Scientist: The target is 4-oxalocrotonate tautomerase from the Telluria group: MPILNVTLSSALDVAQSTRIAATLTRLTKQLLLKDETLTSVAISHVAPAHWFIGATALAQLEKTTFLLNILVTDETNTASQKAAYIAAVFAAMAEELGDLHEVSYIHIHDARAAAWGYGGLTQQYRAVRKTLG

The starting antibody Fv, numbered sequentially along each chain, is: VH: EVQLVESGAEVKKPGSSVKVSCKASGGFLGISTDSWVRQAPGQGLEWMGGIFPFAGTPNYAQKFQGRVTITADRSTSTVYMELSGLRSEDTAVYYCARRDFVSTKKNGDLWGRGTLVTVSS VL: QSVLTQPPSASGTPGQRVTISCSGSSSIMENTFVYWYQQLPGTAPKLLIYRDDKRASGVPDRFSGSKSGTSASLAISGLRSEDEADYYCATIEFANMEWVFGGGTKLTVL

Co-folded model of the target and the binder:
């Protein structure tokens, strides 16, 4: 169900991507209560020379960073769940990447149920179908 | 250099409570976790619980759920652990530990010297 | 069970290489980092190895860590009498910031 788009300042490595995907899937299940089998994680890379914080390139700062955009259906998670998720993901990514810049963003996007879906069906349709048995 | 300073040793009776403090000498309150780990005589390390000082709710090991309370005082950079309903098997050294996730140093893992809590009748 | 398993003891003579193993279930070990701690008698644990194979500040390079699948190892080369201590492996569950410790290994030198 959730869509996770991860951008890393580190060059992509299959072993690291596997750990990140597994960790994020587990945290998304444990803290946002989402189905692991429906959690989609895509990982991309932006070189440190082309990624800027405070108008300074990461290559000059000698820091790593990441960006997580996660899409969930609106009204399915509380503020407390989101706060716990943001803290846990930041900690896990800090351990994974090392030398993490504090300005690393996690964005939880609350999407309207009618505006997204998987398998060709909206989340709104899936919610209604569950109530009809 | 930041150090974790724990409160002094305590002797307690069964059924009472103990509150152990852990203060960071350098005012260290960035993005971190603070944990409590105990070690009974001759035994291994046992995680009791931890807290994100800025992100909210503490978490506790299931074994201690309902008996342990971990709180943070940001103004004094102090974390507290209170264990209630003490039993003789709670006799242990209680360590605080801090992991800083945004450290400029390569070692973001700090431990206090430990607080001996003795529970005896 | 998701507990980390270590041998309860290990031994070696000065100058030898010894290894200490740490294993657990896939749910604990796969896609996580292993940490190693040294605990000298009467002292707090000291971090030796983080992120499977990185030495903490001030740790001699005769200490090394490795991990493969559900097993991790701490190796100590050029064994010295001051290496006599308890050694713990650990992992972190980030959902609740839980540290999972192995049962510990008592290393005896000579």
């Amino acid at each position: 169900m959730p869509i996770l788009n991860v951008t890393l300042s580190s060059a992509l490595d299959v072993a690291q991507s596997t750990r990140i995907a597994a960790t994020l899937t587990r945290l998304t299940k444990q803290l946002l209560l989402k189905d692991e089998t429906l959690t989609s994680v895509a990982i991309s890379h932006v070189a440190p020379a082309h990624w800027f914080i405070g108008a300074t390139a990461l290559a000059q700062l000698e820091k790593t960073t990441f960006l997580l955009n996660i899409l969930v259906t609106d009204e399915t998670n509380t503020a407390s769940q989101k706060a716990a998720y943001i803290a846990a993901v930041f900690a896990a990514m800090a351990e994974e990447l090392g030398d993490l810049h504090e300005v690393s963003y996690i964005h939880i996007h609350d999407a309207r149920a009618a505006a997204w879906g998987y398998g060709g069906l909206t989340q709104q349709y899936r919610a209604v179908r569950k109530t009809l048995g | 250099e930041v150090q974790l300073v724990e409160s002094g040793a305590e002797v307690k009776k069964p059924g009472s409570s103990v509150k152990v403090s852990c203060k960071a000498s350098g005012g260290f309150l960035g993005i971190s976790t603070d944990s409590w780990v105990r070690q009974a005589p001759g035994q291994g390390l046992e995680w009791m619980g931890g807290i994100f000082p800025f992100a909210g709710t503490p978490n506790y090991a299931q074994k201690f759920q309902g008996r342990v309370t971990i709180t943070a005082d940001r103004s004094t950079s102090t974390v507290y652990m209170e264990l209630s309903g003490l039993r003789s098997e709670d006799t242990a050294v209680y360590y605080c530990a801090r992991r800083d996730f945004v450290s400029t140093k390569k070692n973001g893992d700090l431990w206090g010297r430990g607080t001996l809590v003795t529970v005896s009748s | 069970q998701s507990v980390l398993t270590q041998p309860p003891s290990a031994s070696g003579t000065p100058g030898q290489r010894v290894t200490i193993s740490c294993s657990g279930s896939s749910s604990i070990m796969e896609n996580t980092f292993v940490y190693w701690y040294q605990q000298l008698p009467g002292t707090a644990p000291k971090l030796l190895i983080y992120r499977d194979d990185k030495r903490a500040s001030g740790v001699p390079d005769r200490f090394s860590g490795s991990k493969s699948g559900t097993s991790a190892s701490l190796a100590i080369s050029g064994l010295r009498s001051e290496d006599e201590a308890d050694y713990y492996c650990a992992t972190i569950e980030f959902a609740n910031m839980e540290w999972v410790f192995g049962g510990g290994t008592k290393l005896t030198v000579l």

Colleague: Every structure and binding effect here comes from computational prediction, not measurement.

Scientist: Is the light N31H/F94Y variant predicted to bind worse than the starting design?

Colleague: Yes, worse. Light N31 rests against the target's R19 and A22, while histidine shifts to R26. Light Y94 keeps the phenylalanine's contacts with target A91, A92 and E95 and adds a hydrogen bond to E95. That bond isn't enough, and neither mutation can be blamed individually. The start remains the working design.

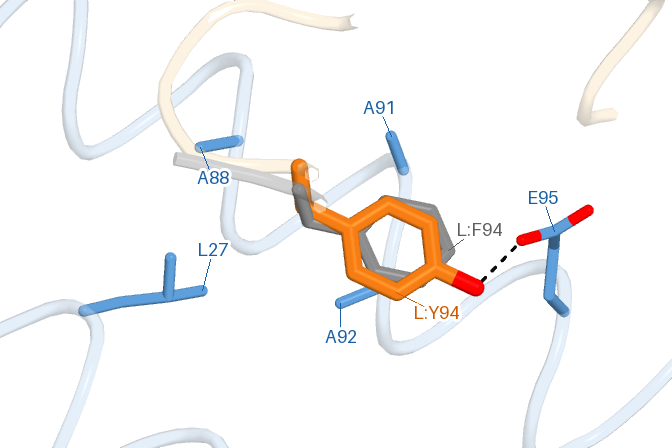
Light F94Y near target A91, A92 and E95, with the old side chain gray, the new one orange and target residues blue. In every panel, a dashed line is a polar contact in that particular model; a bond that most other predictions lack is treated as absent in the text.

Scientist: Consider light Y35N. Does it raise, lower or preserve predicted binding?

Colleague: Lowers it. The tyrosine in CDR-L1 hydrogen-bonds to target E95, which asparagine hardly reaches. Contacts with target R19 and L31 also slip. Being polar is probably insufficient without the length to reach the carboxylate, so Y35 stays.

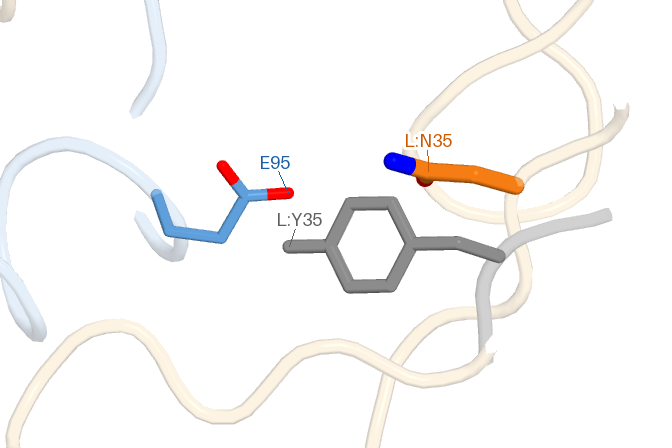
Light Y35N beside target E95.

Scientist: Quick check on heavy I31Y/T104P with light F94Y: predicted gain, loss or wash?

Colleague: Loss. Heavy 31 trades its hydrophobic contact with target F90 for E102, and heavy 104 goes from grazing target K63 to grazing D99. Light Y94 loses target A91, and light N31 loses R19. Heavy V102 gains a backbone hydrogen bond with target L100, but the lost packing may matter more. None is kept.

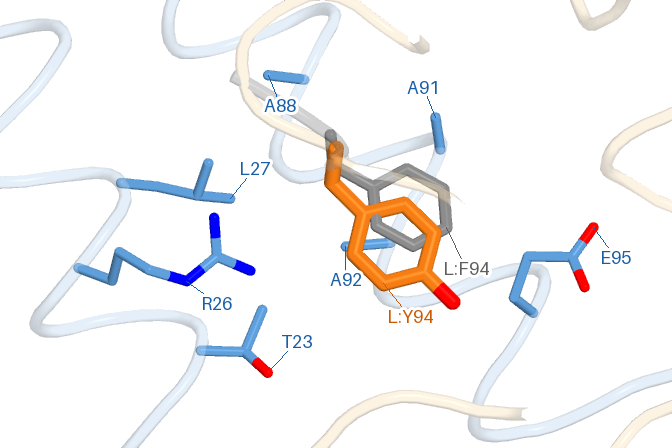
Light F94Y with target residues including A91, A92 and E95.

Scientist: What does heavy L29S with light T32K/F94Y do to predicted affinity?

Colleague: Raises it, and this becomes the working design. Heavy 29 has no stable target contact either way. Light T32 had none, but lysine lies against target R26. Both are positive, so any benefit may come from packing by the lysine's hydrocarbon stem. Light Y94 holds target A91 and A92, though it and heavy F101 come off E95. This step can't apportion the credit.

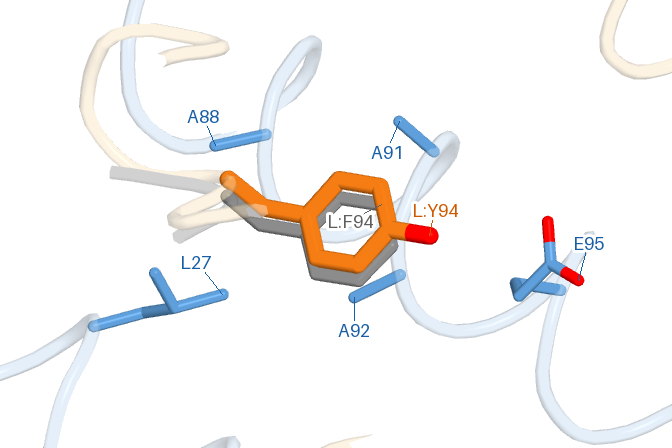
Light F94Y near target A88, A91, A92 and E95.

Scientist: Does heavy I31Y/N107L with light N31H strengthen or weaken the modelled complex?

Colleague: Neither. Heavy Y31 covers target F90 and E102, as isoleucine now does. Heavy L107 makes a new contact with target E95, and light Y94 hydrogen-bonds to that glutamate, while light H31 keeps A22 but loses R19. These shifts may cancel, and the working design stands.

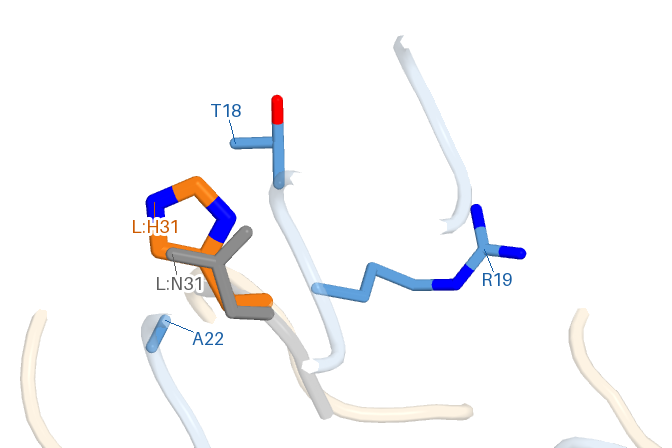
Light N31H beside target T18, R19 and A22.

Scientist: Would light N31H alone be expected to disrupt binding?

Colleague: No, predicted binding looks undisturbed. Histidine sits against target R19 and A22 just as asparagine does, so this spot on the helix seems to accept either polar side chain. It isn't adopted in this step.

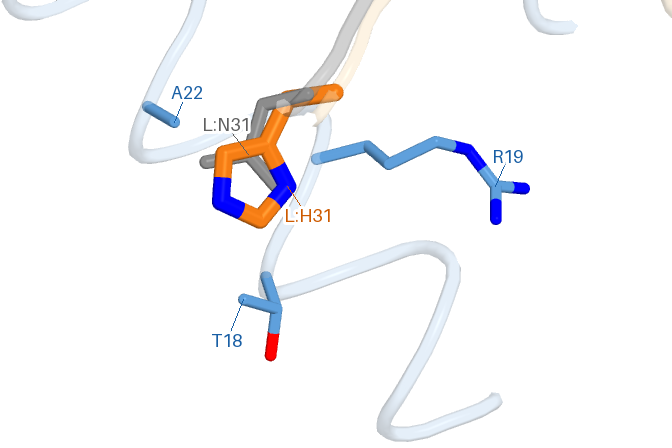
Light N31H with target T18, R19 and A22.

Scientist: Is heavy F101L with light N31H predicted to bind worse than the working design?

Colleague: No, better, and both carry forward. In CDR-H3, leucine keeps the phenylalanine's contacts with target A91 and A94 and adds F90. Neighbouring heavy V102 gains a backbone hydrogen bond to target K63, although light R51 loses some packing on E95. Light H31 again touches R19 and A22. Since N31H alone was neutral, leucine is the likely contributor, perhaps fitting this shallow hydrophobic surface better than a rigid ring.

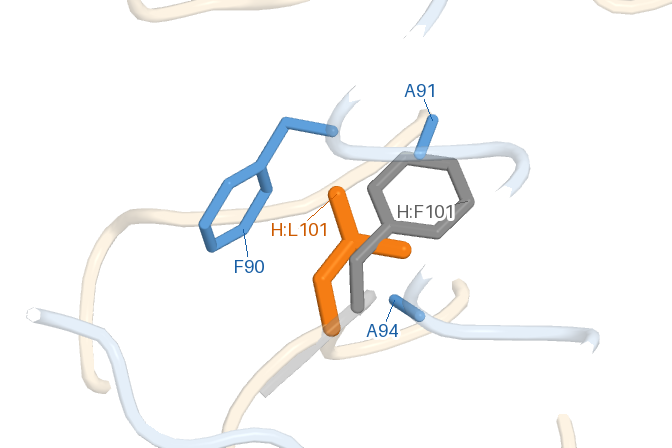
Heavy F101L against target F90, A91 and A94.

Scientist: Consider light I92Y. Does it raise, lower or preserve predicted binding?

Colleague: Raises it, so it joins the working design. Neither side chain makes a lasting target contact. Elsewhere, light R51 approaches the similarly charged target R19, and light Y35 loses packing on E95 while keeping its hydrogen bond. The contacts don't explain the gain; an indirect effect on CDR-L3's shape is only a guess.

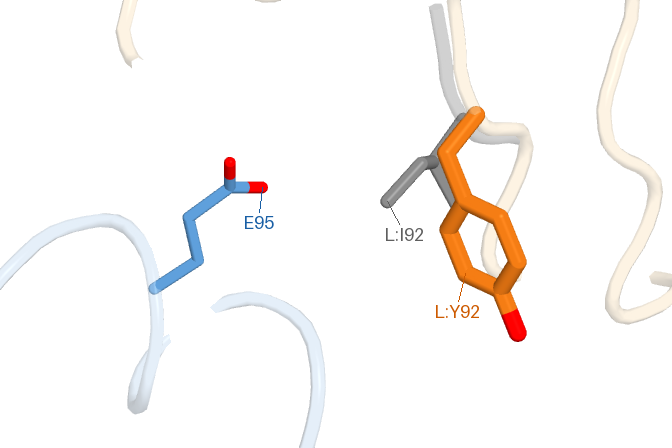
Light I92Y with target E95.

Scientist: Heavy F52Q/R99K: predicted gain, loss or wash?

Colleague: Loss, so both are dropped. Heavy F52 in CDR-H2 spreads across target A87, A88 and A91, whereas glutamine only brushes A87. Heavy F54, L101 and I31 lose contacts too. Lysine preserves heavy 99's salt bridge with target E95, so removing the ring from the alanine patch is the likelier cause, though it isn't isolated.

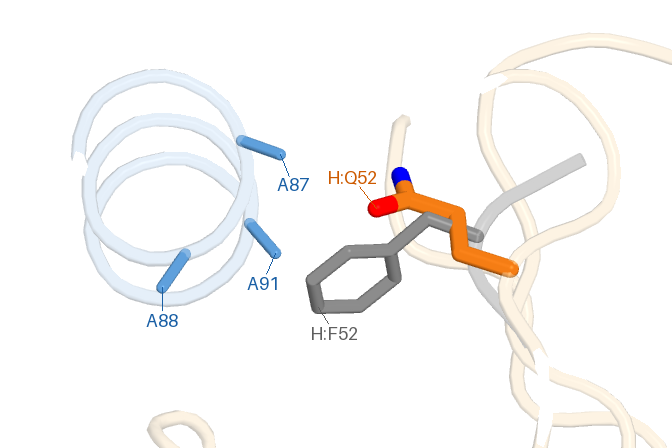
Heavy F52Q near target A87, A88 and A91.

Scientist: What does heavy A55R with light R51D/Y94H do to predicted affinity?

Colleague: Reduces it sharply, and the antibody sits in a different pose. Heavy 55, which only skimmed target A87, forms a salt bridge with E102. Light 51 gives up hydrogen bonds to the target's E95 and E96 backbone for salt bridges with R26 and K29. Light 94 leaves target A91, A92 and E95 for Q30 and L31. The new charge pairs apparently can't replace the original grip, and nothing is kept.

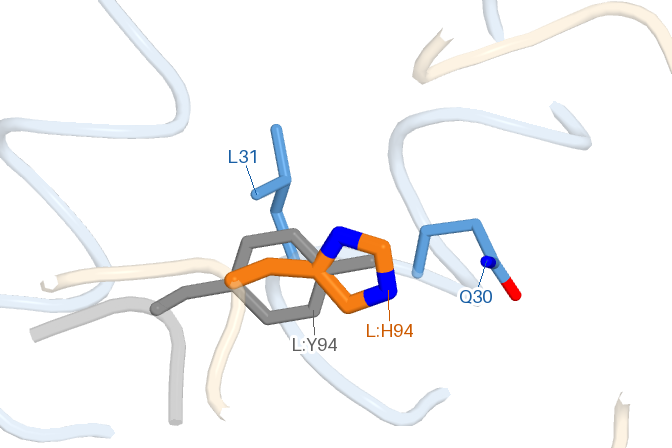
Light Y94H near target Q30 and L31, with the old binder laid onto the new pose.

Scientist: Does light K32Q/A95Y strengthen or weaken the modelled complex?

Colleague: Weakens it greatly, and both are rejected. Light K32 had rested on target R26, and light A95 on Q30 and L31. The variant has no reliable pose, so its contacts can't be read. Tyrosine might crowd the alanine's space, or losing the lysine might be enough.

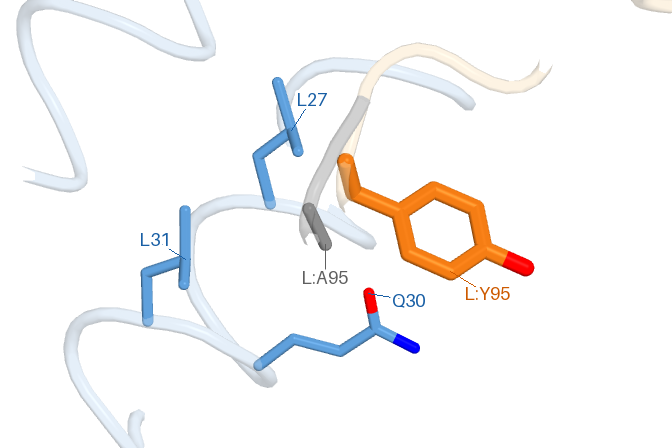
Light A95Y with target L27, Q30 and L31.

Scientist: Would heavy S103H be expected to disrupt binding?

Colleague: No, predicted binding is about the same. Serine only grazes target D99, and histidine makes no consistent contact. This CDR-H3 position seems to contribute little, and serine stays.

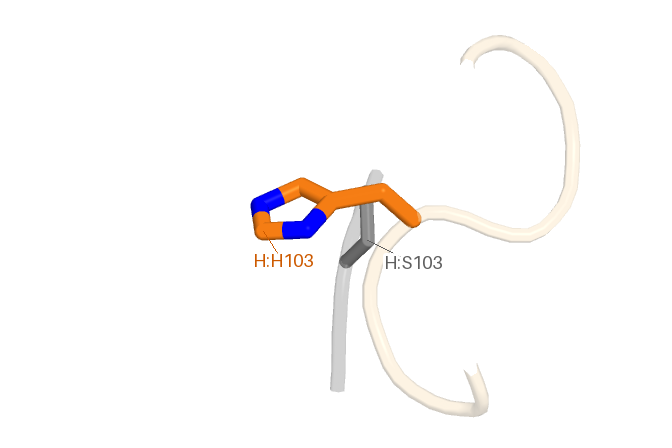
Heavy S103H, with no target residue close enough to be drawn.

Scientist: Is heavy F52M/F54Y with light F33D predicted to bind worse than the working design?

Colleague: Yes, worse. Of the target's three alanines under heavy 52, methionine keeps only A87. Heavy 54 leaves A87 and scarcely meets F90. Light F33 had covered target R19, E95 and E96; aspartate instead puts negative charge near E95. Light K32 also loses R26, though light H31 gains a backbone hydrogen bond there. Lost aromatic packing and repulsion could both contribute, and none is kept.

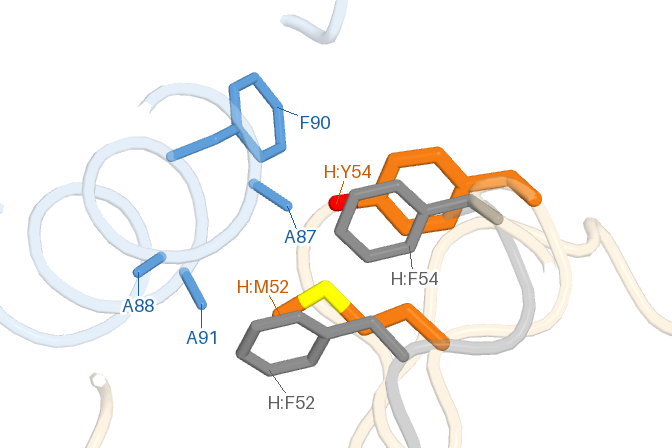
Heavy F52M/F54Y near target A87, A88, F90 and A91.

Scientist: Consider light K32S. Does it raise, lower or preserve predicted binding?

Colleague: Lowers it substantially, so lysine stays. Serine loses the contact with target R26. The heavy chain loosens too: F52 loses target A91, L101 loses A94, and V102 loses its bond to K63. This single mutation shows that K32 matters despite the like charges, perhaps because its long side chain steadies the whole pose.

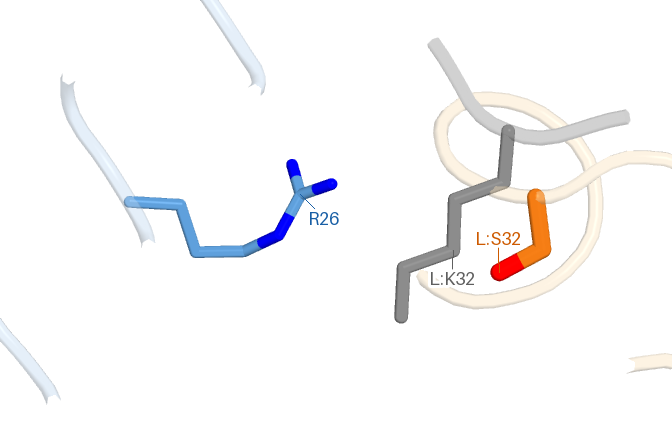
Light K32S beside target R26.

Scientist: Heavy I31N/T104N: predicted gain, loss or wash?

Colleague: Loss, and neither is kept. Heavy N31 retains target F90 but loses E102, while heavy 104 skims K63 and D99 before and after. Heavy F52 comes off target A88 and A91, and F54 off A87. Isoleucine may help support that hydrophobic cluster, though the two mutations aren't separated.

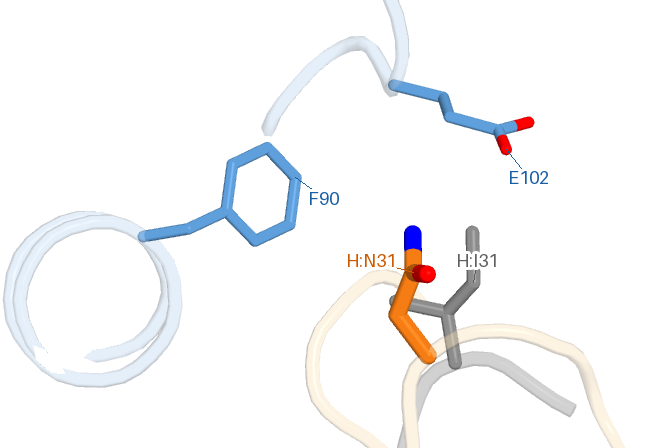
Heavy I31N near target F90 and E102.

Scientist: Which design is best overall?

Colleague: The one with heavy L29S/F101L and light N31H/T32K/I92Y/F94Y, predicted to bind far better than the start, with a confidently modelled interface: VH: EVQLVESGAEVKKPGSSVKVSCKASGGFSGISTDSWVRQAPGQGLEWMGGIFPFAGTPNYAQKFQGRVTITADRSTSTVYMELSGLRSEDTAVYYCARRDLVSTKKNGDLWGRGTLVTVSS VL: QSVLTQPPSASGTPGQRVTISCSGSSSIMEHKFVYWYQQLPGTAPKLLIYRDDKRASGVPDRFSGSKSGTSASLAISGLRSEDEADYYCATYEYANMEWVFGGGTKLTVL

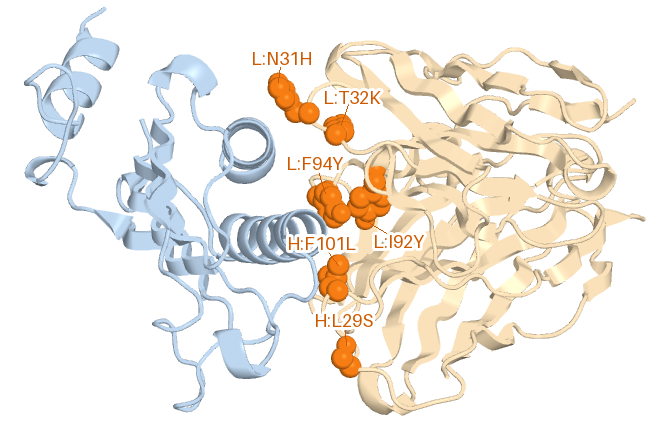
The whole final complex, target pale blue and binder pale orange, with side chains that differ from the start as orange spheres.

Scientist: What does this target want from a binder?

Colleague: The predictions favor hydrophobic cover over the target's helical stretch from A87 to A94: isoleucine at heavy 31, phenylalanines at heavy 52 and 54, leucine at heavy 101, valine at heavy 102 and an aromatic ring at light 94. Target E95 is the polar anchor, met by positive charge at heavy 99, tyrosine hydroxyls at light 35 and 94, light R51 on its backbone and light F33 alongside.

On the other helix, they favor light K32 against target R26, with light E93 supplying a salt bridge, and the small light A95 beside target Q30 and L31. Light Y92 helps without direct contact, while light 31 and heavy 103 tolerate histidine.

They argue against shortening light 32 or 35 and, less certainly because those mutations came in groups, against removing heavy 52's ring, placing an acid near target E95, enlarging light 95, or trading the established contacts for new salt bridges.